Researcher: How does the starting design, a 124-residue nanobody, sit on its target, the head-tail joining protein?

Target: MAMTVAQIAAKAYTAVAAKITDAIHNASLTYDTQGAYDFDTGEYALTPVTATGRAVVDTVKPVADIFPDYIAGPGDELILLEGFTSCKENYRLTISGDTWHIGRVQDIVAAGSLFYVVARRAPDAS

Starting binder: QVQLQESGGGLVQPGGSLRLSCAASGFISFGAVDSWVRQAPGEGREWVSDISFLGGITFYADSVKGRFTIARDNVKNTLYLLMDSLKSDDTAVYYCARADELLPVMTLESFDHWGQGTQVTVSS

Backbone model:
């Protein structure tokens, strides 16, 4: 034997693991991109793009821990997004059928596809 | 491709303090767990502490509880170990490690990624 494996004290993390798994939701970001110039209208076409990923609403960590100069209002939530290559404040966020308006965005350094956002649910347009 | 790089080790007197850092890059999942593991000369690897990425839930080995603090800056993707009241028994190479998924039972084999280690020496 070249190496001894020390056993980590058993952590039956059933409650912790279940909380993490149950908190993860499918999510999408929708934004418009500038398309071809339309000589008939004199404007660039706007092409909607929808990207998919995952989201967790973080009810434990205060918004100020991530956004120290942001004054959170009623309905603001801290949300962690995974699997998106881009996220900006003008993107429309959908989690489990609810639309959210993004107020702030923070990349996670060197992670490539993780963002913290501050967002609040949009009123139903219908 | 996850990469982990420790820093902050060194020589310190008993009762002293050190802060270790682990700069991470690459993908991290919601279920990830970051850990500090140490290996004293001639010994096997010993788990020290871990922290979940989501929720920041911490666990400590009994041998370091109350003296060491694990922390993670999620925005900077950096793991820390704050070590106070150091003893000669704490002399070891300290590794950071990541498990891509939190499991109901974690062992050293559960960690998918390892750093190269940083030496901590506690000597009078």

Modeller: It has no reliably predicted placement. The structures and binding effects we discuss are all computed, and none is measured. Numbering runs sequentially along each chain, with no antibody scheme, and each round mutates the best design so far.

Researcher: Does D50V in CDR2, with L102W in CDR3, bring about stronger binding than the start?

Modeller: No, predicted binding weakens, so the start stays. The binder loses a charge and gains a bulky ring, but neither design has a dependable pose to explain the result.

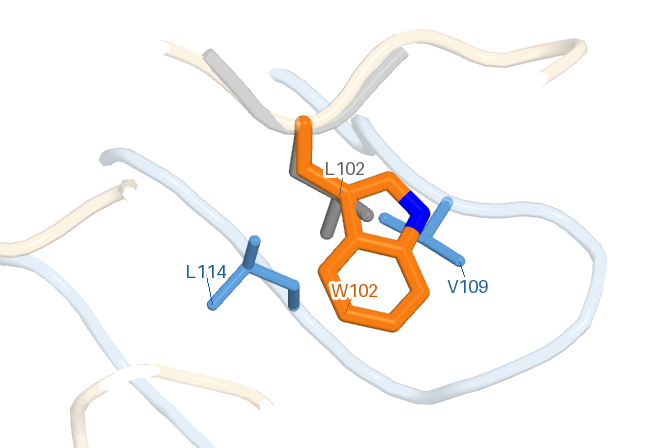
L102W near target Val109 and Leu114, with the old binder laid onto the new pose, the old side chain gray, the new one orange and target residues blue. Dashes in these pictures mark polar contacts in a single prediction; only those that persist from model to model count as bonds in the text.

Researcher: How would you describe the impact of I57T in CDR2, with T107L and L108I in CDR3?

Modeller: Negative, by prediction, so none is kept. CDR2 becomes more polar and CDR3 more hydrophobic, while the placement remains too uncertain to interpret.

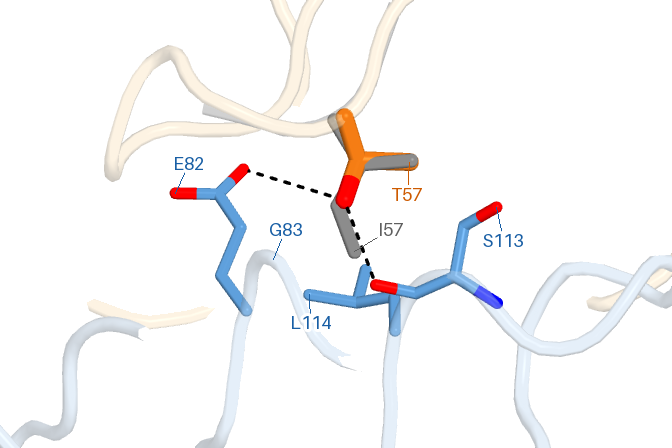
I57T near target Glu82, Ser113 and Leu114, with the old binder laid onto the new pose.

Researcher: I'm worried F30Y in CDR1 and P104N in CDR3 might wreck binding. Should I be?

Modeller: Binding is predicted to worsen, yes, and we keep the start. The pair adds a hydroxyl and frees a proline-constrained backbone, but no trustworthy contacts show which matters.

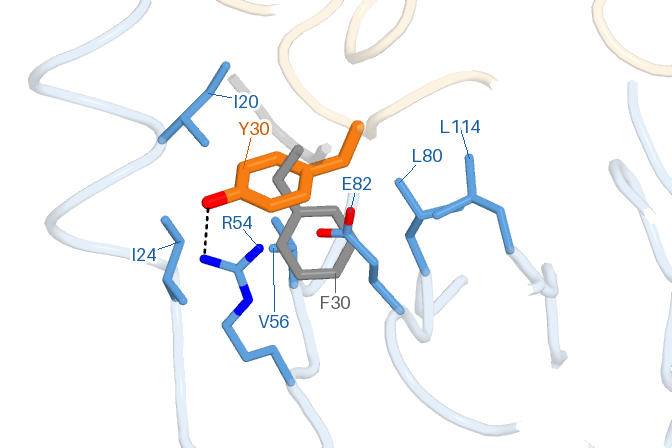
F30Y among target Ile24, Val56, Leu80, Glu82 and Leu114.

Researcher: Is it true that F59S in CDR2, with L103E and P104E in CDR3, would leave binding unaffected?

Modeller: No, modelled binding drops below the start's. Trading nonpolar side chains for polar or acidic ones may remove useful surface, though without a settled pose that is a guess.

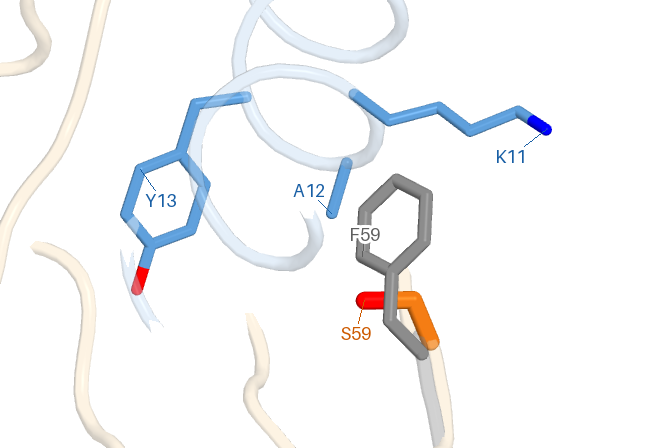
F59S beside target Lys11, Ala12 and Tyr13.

Researcher: Imagine a version differing from the start only by L103P and V105E in CDR3. How would its affinity compare?

Modeller: Its predicted affinity is lower, so both are dropped. Proline restricts the loop and glutamate adds charge, but the pose is again too doubtful to supply a cause.

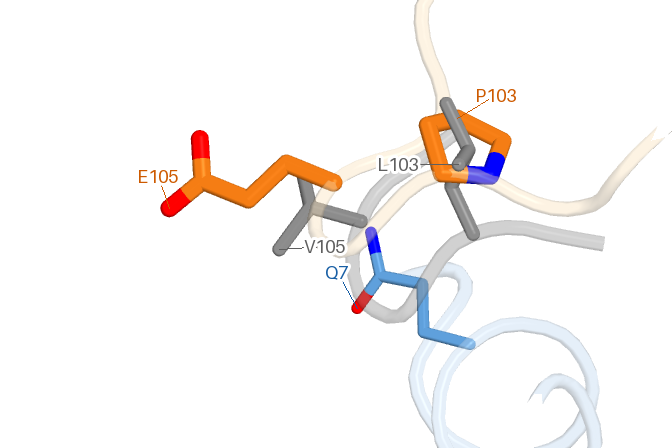
V105E and L103P with target Gln7, the old binder laid onto the new pose.

Researcher: With S29R, D50K and M106Y, one in each CDR, is the binder tighter or looser?

Modeller: Looser, as computed, leaving the start as the best design so far. The binder becomes more positively charged and still finds no convincing placement.

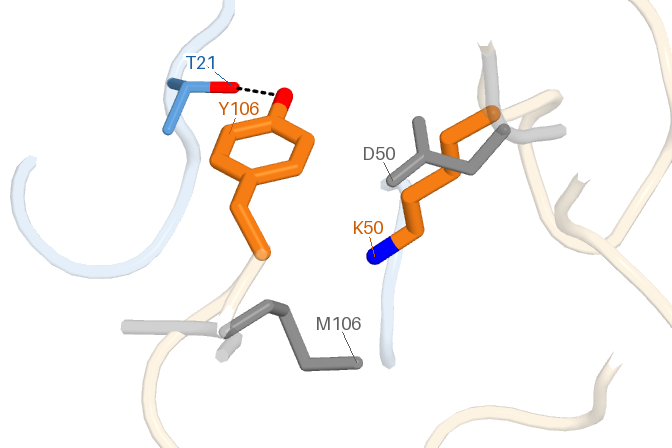
M106Y and D50K with target Thr21, the old binder laid onto the new pose.

Researcher: Do I28L and F30L in CDR1, with F53L in CDR2, bring about stronger binding?

Modeller: Yes, stronger binding is predicted, and all three carry forward. A credible pose emerges. Binder Leu30 nestles among target Ile24, Arg54, Ala55, Val56, Leu80, Glu82 and Leu114, with a backbone hydrogen bond to that glutamate. Binder Leu28 rests against target Leu114, which binder Leu53 just grazes. Leucine may fit this largely hydrophobic patch better than a rigid phenylalanine ring, but the mutations arrive together, so none earns sole credit.

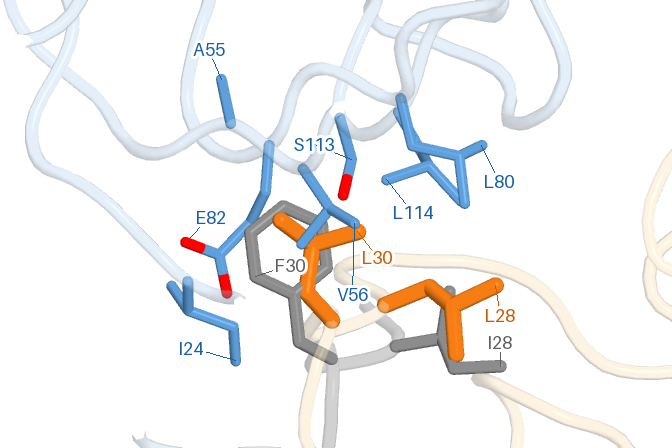
F30L and I28L among target Ile24, Val56, Leu80, Glu82 and Leu114.

Researcher: What is the impact of L102P, P104E and M106L, all in CDR3?

Modeller: Negative, the prediction says, so they are discarded. Beforehand, binder Leu102 lies against Tyr13, Val16 and Ala17 on a target helix. Binder Pro104 makes backbone hydrogen bonds with target Tyr13 and Thr14, as binder Met106 does with target Lys11. Afterwards the pose is uncertain, perhaps because moving the proline reshapes the loop.

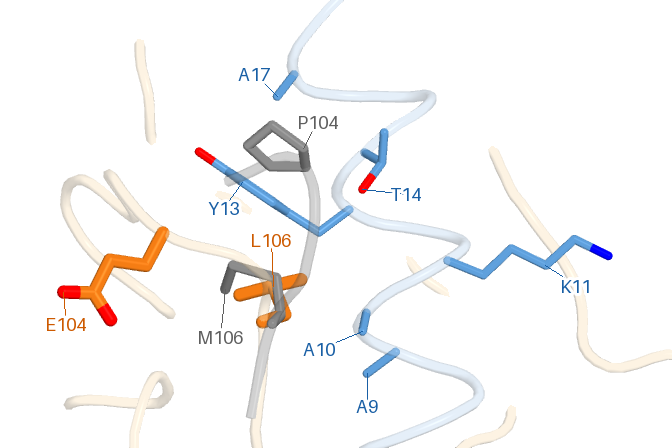
M106L and P104E beside target Lys11, Tyr13, Thr14 and Ala17.

Researcher: Should I worry that L54V in CDR2, with L102P, might wreck binding?

Modeller: No, the pair is expected to enhance it, and both are kept. Binder Leu54 touches target Ile20, Ile24 and Val56, and the shorter valine retains only Val56. Binder Pro102 keeps target Ala17 and exchanges Tyr13 and Val16 for Ile20, farther along the helix. Both sites remain nonpolar, and these contacts don't explain the gain.

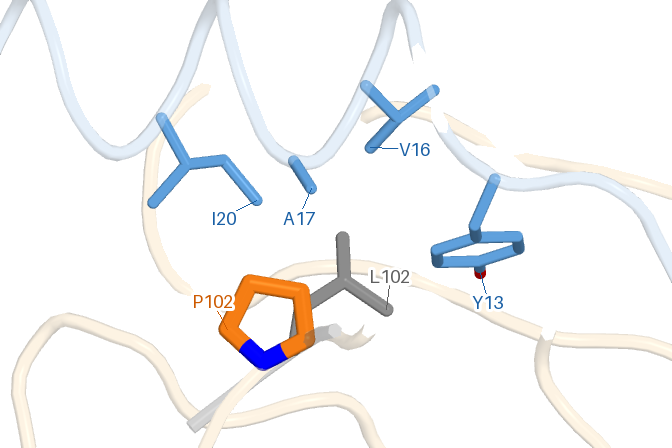
L102P beside target Tyr13, Val16, Ala17 and Ile20.

Researcher: Is it true that P102L with P104E would leave binding unaffected?

Modeller: No, predicted binding rises, making this the best design so far. Restored binder Leu102 gives up target Ile20 and again covers Tyr13, Val16 and Ala17, while binder Val54 picks up target Ile20. Binder Glu104, like the proline before it, has a backbone hydrogen bond to target Thr14, and now leans against it too. Fuller coverage of the helix may be the benefit, though neither mutation is isolated.

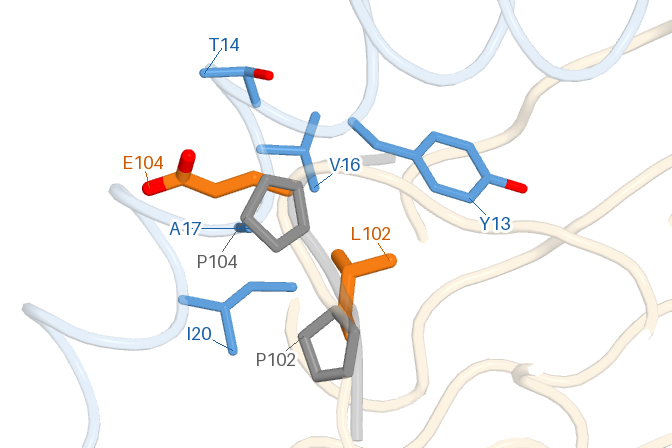
P104E and P102L along target Tyr13, Thr14, Val16, Ala17 and Ile20.

Researcher: Imagine changing only V54L and L102P in that design. How would affinity compare?

Modeller: Predicted affinity is far lower, so neither stays. Binder Val54 on target Ile20 and Val56, and binder Leu102 on the helix, give way to an unreliable pose. Since binder Pro102 features in an earlier gain, its effect may depend on what occupies binder positions 54 and 104.

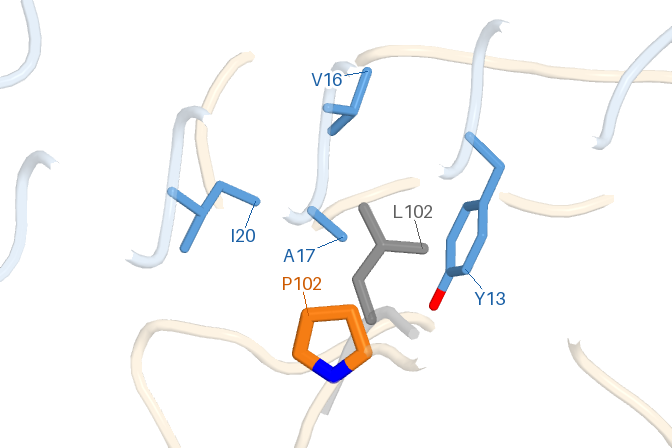
L102P with target Tyr13, Val16, Ala17 and Ile20.

Researcher: Relative to the best design so far, is the F59D and L103D variant tighter or looser?

Modeller: Much looser in the prediction, and it is set aside. Binder Phe59 covers target Ala12, Tyr13 and Val16, while binder Leu103 brushes target Tyr13 and Ala17. Neither aspartate holds a lasting contact, the pose moves, and binder Leu30 loses target Ala55. Short, charged side chains probably suit this hydrophobic helix face poorly, since burying them means stripping away water.

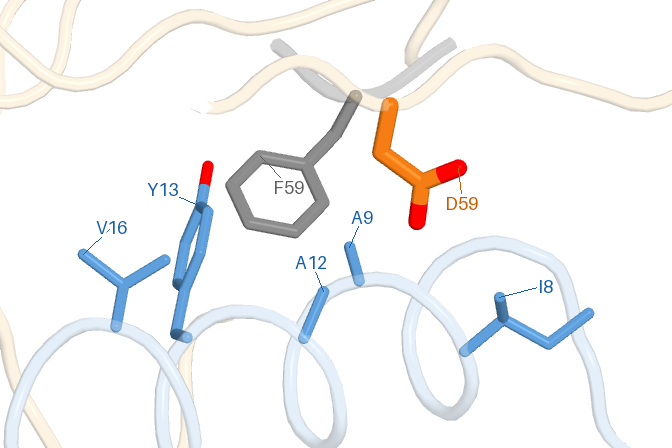
F59D near target Ala9, Ala12, Tyr13 and Val16.

Researcher: Does S52Y in CDR2, with L103E, strengthen binding?

Modeller: No, computed binding weakens sharply, and both are dropped. Binder Ser52 only skims target Ile20, and binder Leu103 is also lightly engaged, yet the variant has no dependable placement. Tyrosine may crowd the helix, or the added charge may be unwelcome there.

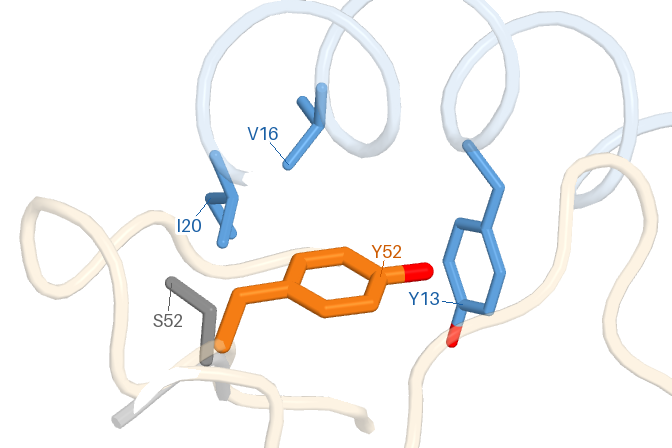
S52Y near target Tyr13, Val16 and Ile20, with the variant laid onto the earlier design's pose.

Researcher: How would you describe the impact of D50G with L102I?

Modeller: Strongly negative, as modelled, so neither carries forward. Binder Asp50 sits against target Tyr13 and hydrogen-bonds to it, whereas glycine makes no stable contact. Binder Ile102 keeps target Tyr13 and Val16 but trades Ala17 for Ile20. The lost hydrogen bond is a plausible cost, though this round cannot separate the two mutations.

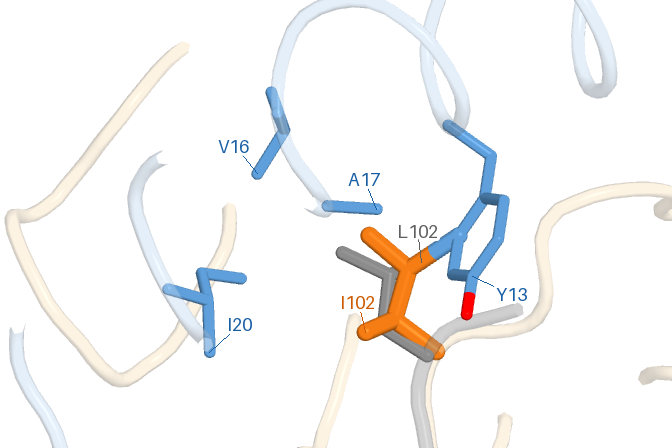
L102I beside target Tyr13, Val16, Ala17 and Ile20.

Researcher: I'm worried about L102F, L103G and V105G together. Should I be?

Modeller: Yes, binding is predicted to worsen greatly, so the best design so far stands. Binder Phe102 swaps target Val16 for Ile20, binder Gly103 only grazes target Tyr13, and binder Gly105 loses valine's contact with target Ala10. The binder repositions: its Val33 meets target Tyr13, its Trp47 meets target Ile8, and its Glu101 forms a salt bridge with target Arg54. However, backbone hydrogen bonds from binder Gly26 and Val75 to target Ala110 and Val109, respectively, disappear. Those losses and a floppier loop may outweigh the gains.

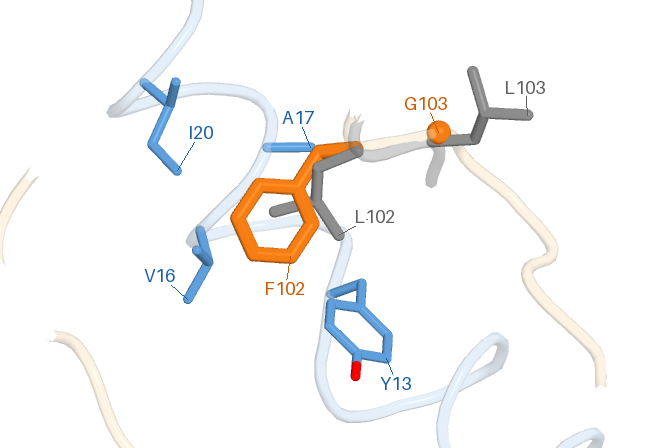
L102F and L103G beside target Tyr13, Val16, Ala17 and Ile20.

Researcher: Would S29K in CDR1, with L102I, leave binding unaffected?

Modeller: No, predicted binding drops, and the pair is discarded. Binder Ser29 hydrogen-bonds to target Arg54, while lysine merely brushes target Arg54 and Glu82, possibly disfavored by the arginine's like charge. Binder Ile102 keeps leucine's helix contacts and adds target Ile20, and binder Glu101 gains a salt bridge to target Arg54. Added contacts alone evidently don't ensure improvement.

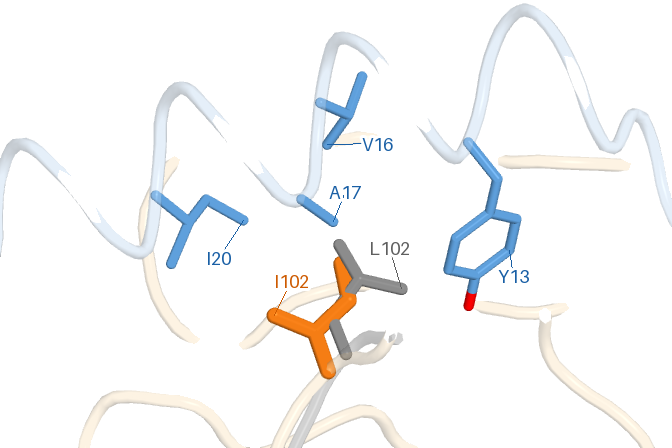
L102I with target Tyr13, Val16, Ala17 and Ile20.

Researcher: Imagine a version differing only by L28N and L30K. How would its affinity compare?

Modeller: Its expected affinity is far lower, so the leucines stay. Both touch target Leu114, and binder Leu30 occupies the patch around target Val56 and Leu80. With asparagine and lysine, no reliable pose remains, which suggests that this patch needs nonpolar partners.

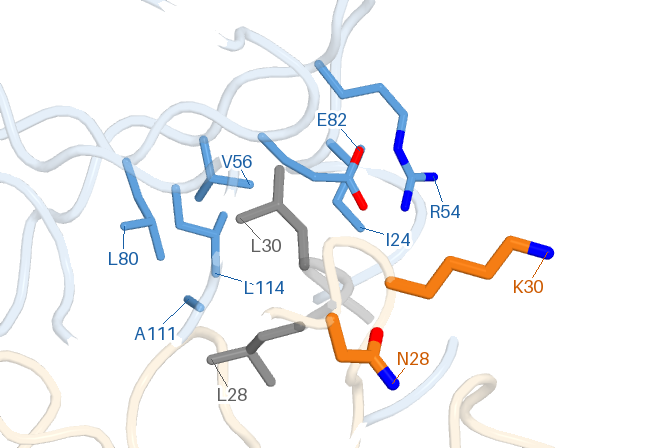
L30K and L28N near target Ile24, Val56, Leu80 and Leu114, with the variant laid onto the earlier design's pose.

Researcher: Is the variant with S29N, V54I and L102P tighter or looser than the best design so far?

Modeller: Far looser, by prediction, and it isn't kept. The binder shifts, and its Asn29 only skims target Glu82, losing serine's hydrogen bond to target Arg54. Binder Ile54 adds target Ile24, but binder Pro102 just brushes target Tyr13 and Ile20 in place of leucine's packing. Every variant combining binder Pro102 with Glu104 fares worse, hinting at an unfavorable loop shape, though other mutations always accompany them.

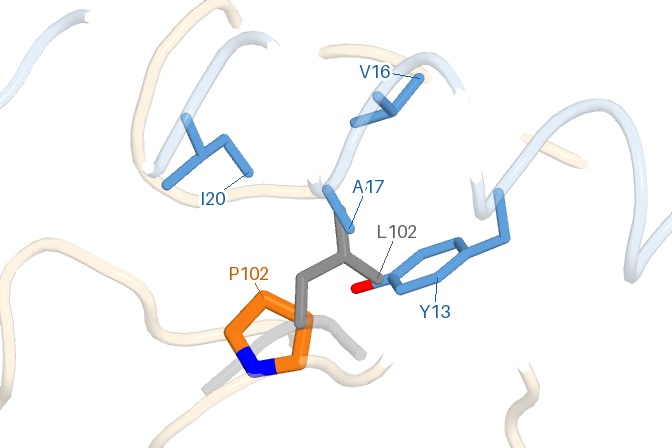
L102P near target Tyr13, Val16, Ala17 and Ile20.

Researcher: Which design is best overall?

Modeller: The one from round ten, carrying I28L, F30L, F53L, L54V and P104E. It is predicted to bind far better than the start, with moderate confidence in its interface.

Final binder: QVQLQESGGGLVQPGGSLRLSCAASGFLSLGAVDSWVRQAPGEGREWVSDISLVGGITFYADSVKGRFTIARDNVKNTLYLLMDSLKSDDTAVYYCARADELLEVMTLESFDHWGQGTQVTVSS

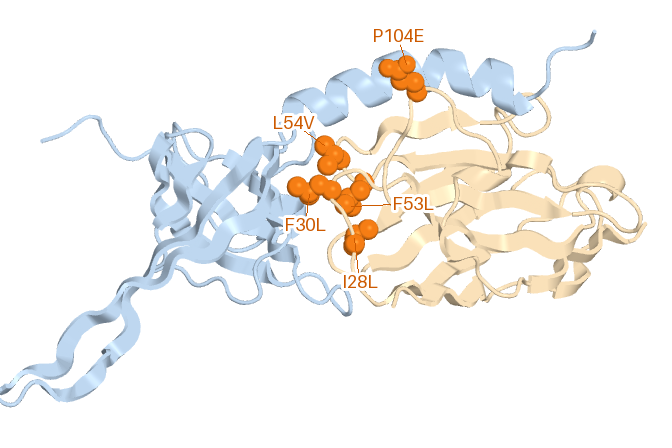
The final complex, with the target pale blue, the binder pale orange and side chains that differ from the start as orange spheres.

Researcher: What does this target want from a binder?

Modeller: The predictions favor hydrophobic coverage of two areas. On the patch around target Val56, Leu80 and Leu114, they favor aliphatic side chains: binder Leu30 at the center, supported by Leu28, Leu53 and Val54. On the helix face around target Tyr13 and Val16, they favor the binder's aromatic Phe59 and nonpolar Leu102, flanked by Ile57, Val105 and Met106.

Small polar residues complete the fit, with binder Ser29 hydrogen-bonding to target Arg54 and binder Asp50 to target Tyr13. Binder Glu104 and Gly26 add backbone hydrogen bonds to target Thr14 and Ala110, respectively, and the binder's framework Asn74 and Val75 engage target Tyr116 and Val109.

The predictions disfavor polar or charged replacements at binder positions 28, 30, 59 and 103, glycines in CDR3, a bulky ring at 52, losing Ser29 or Asp50, and pairing Pro102 with Glu104. Because every round changes several residues, each of these preferences remains an inference.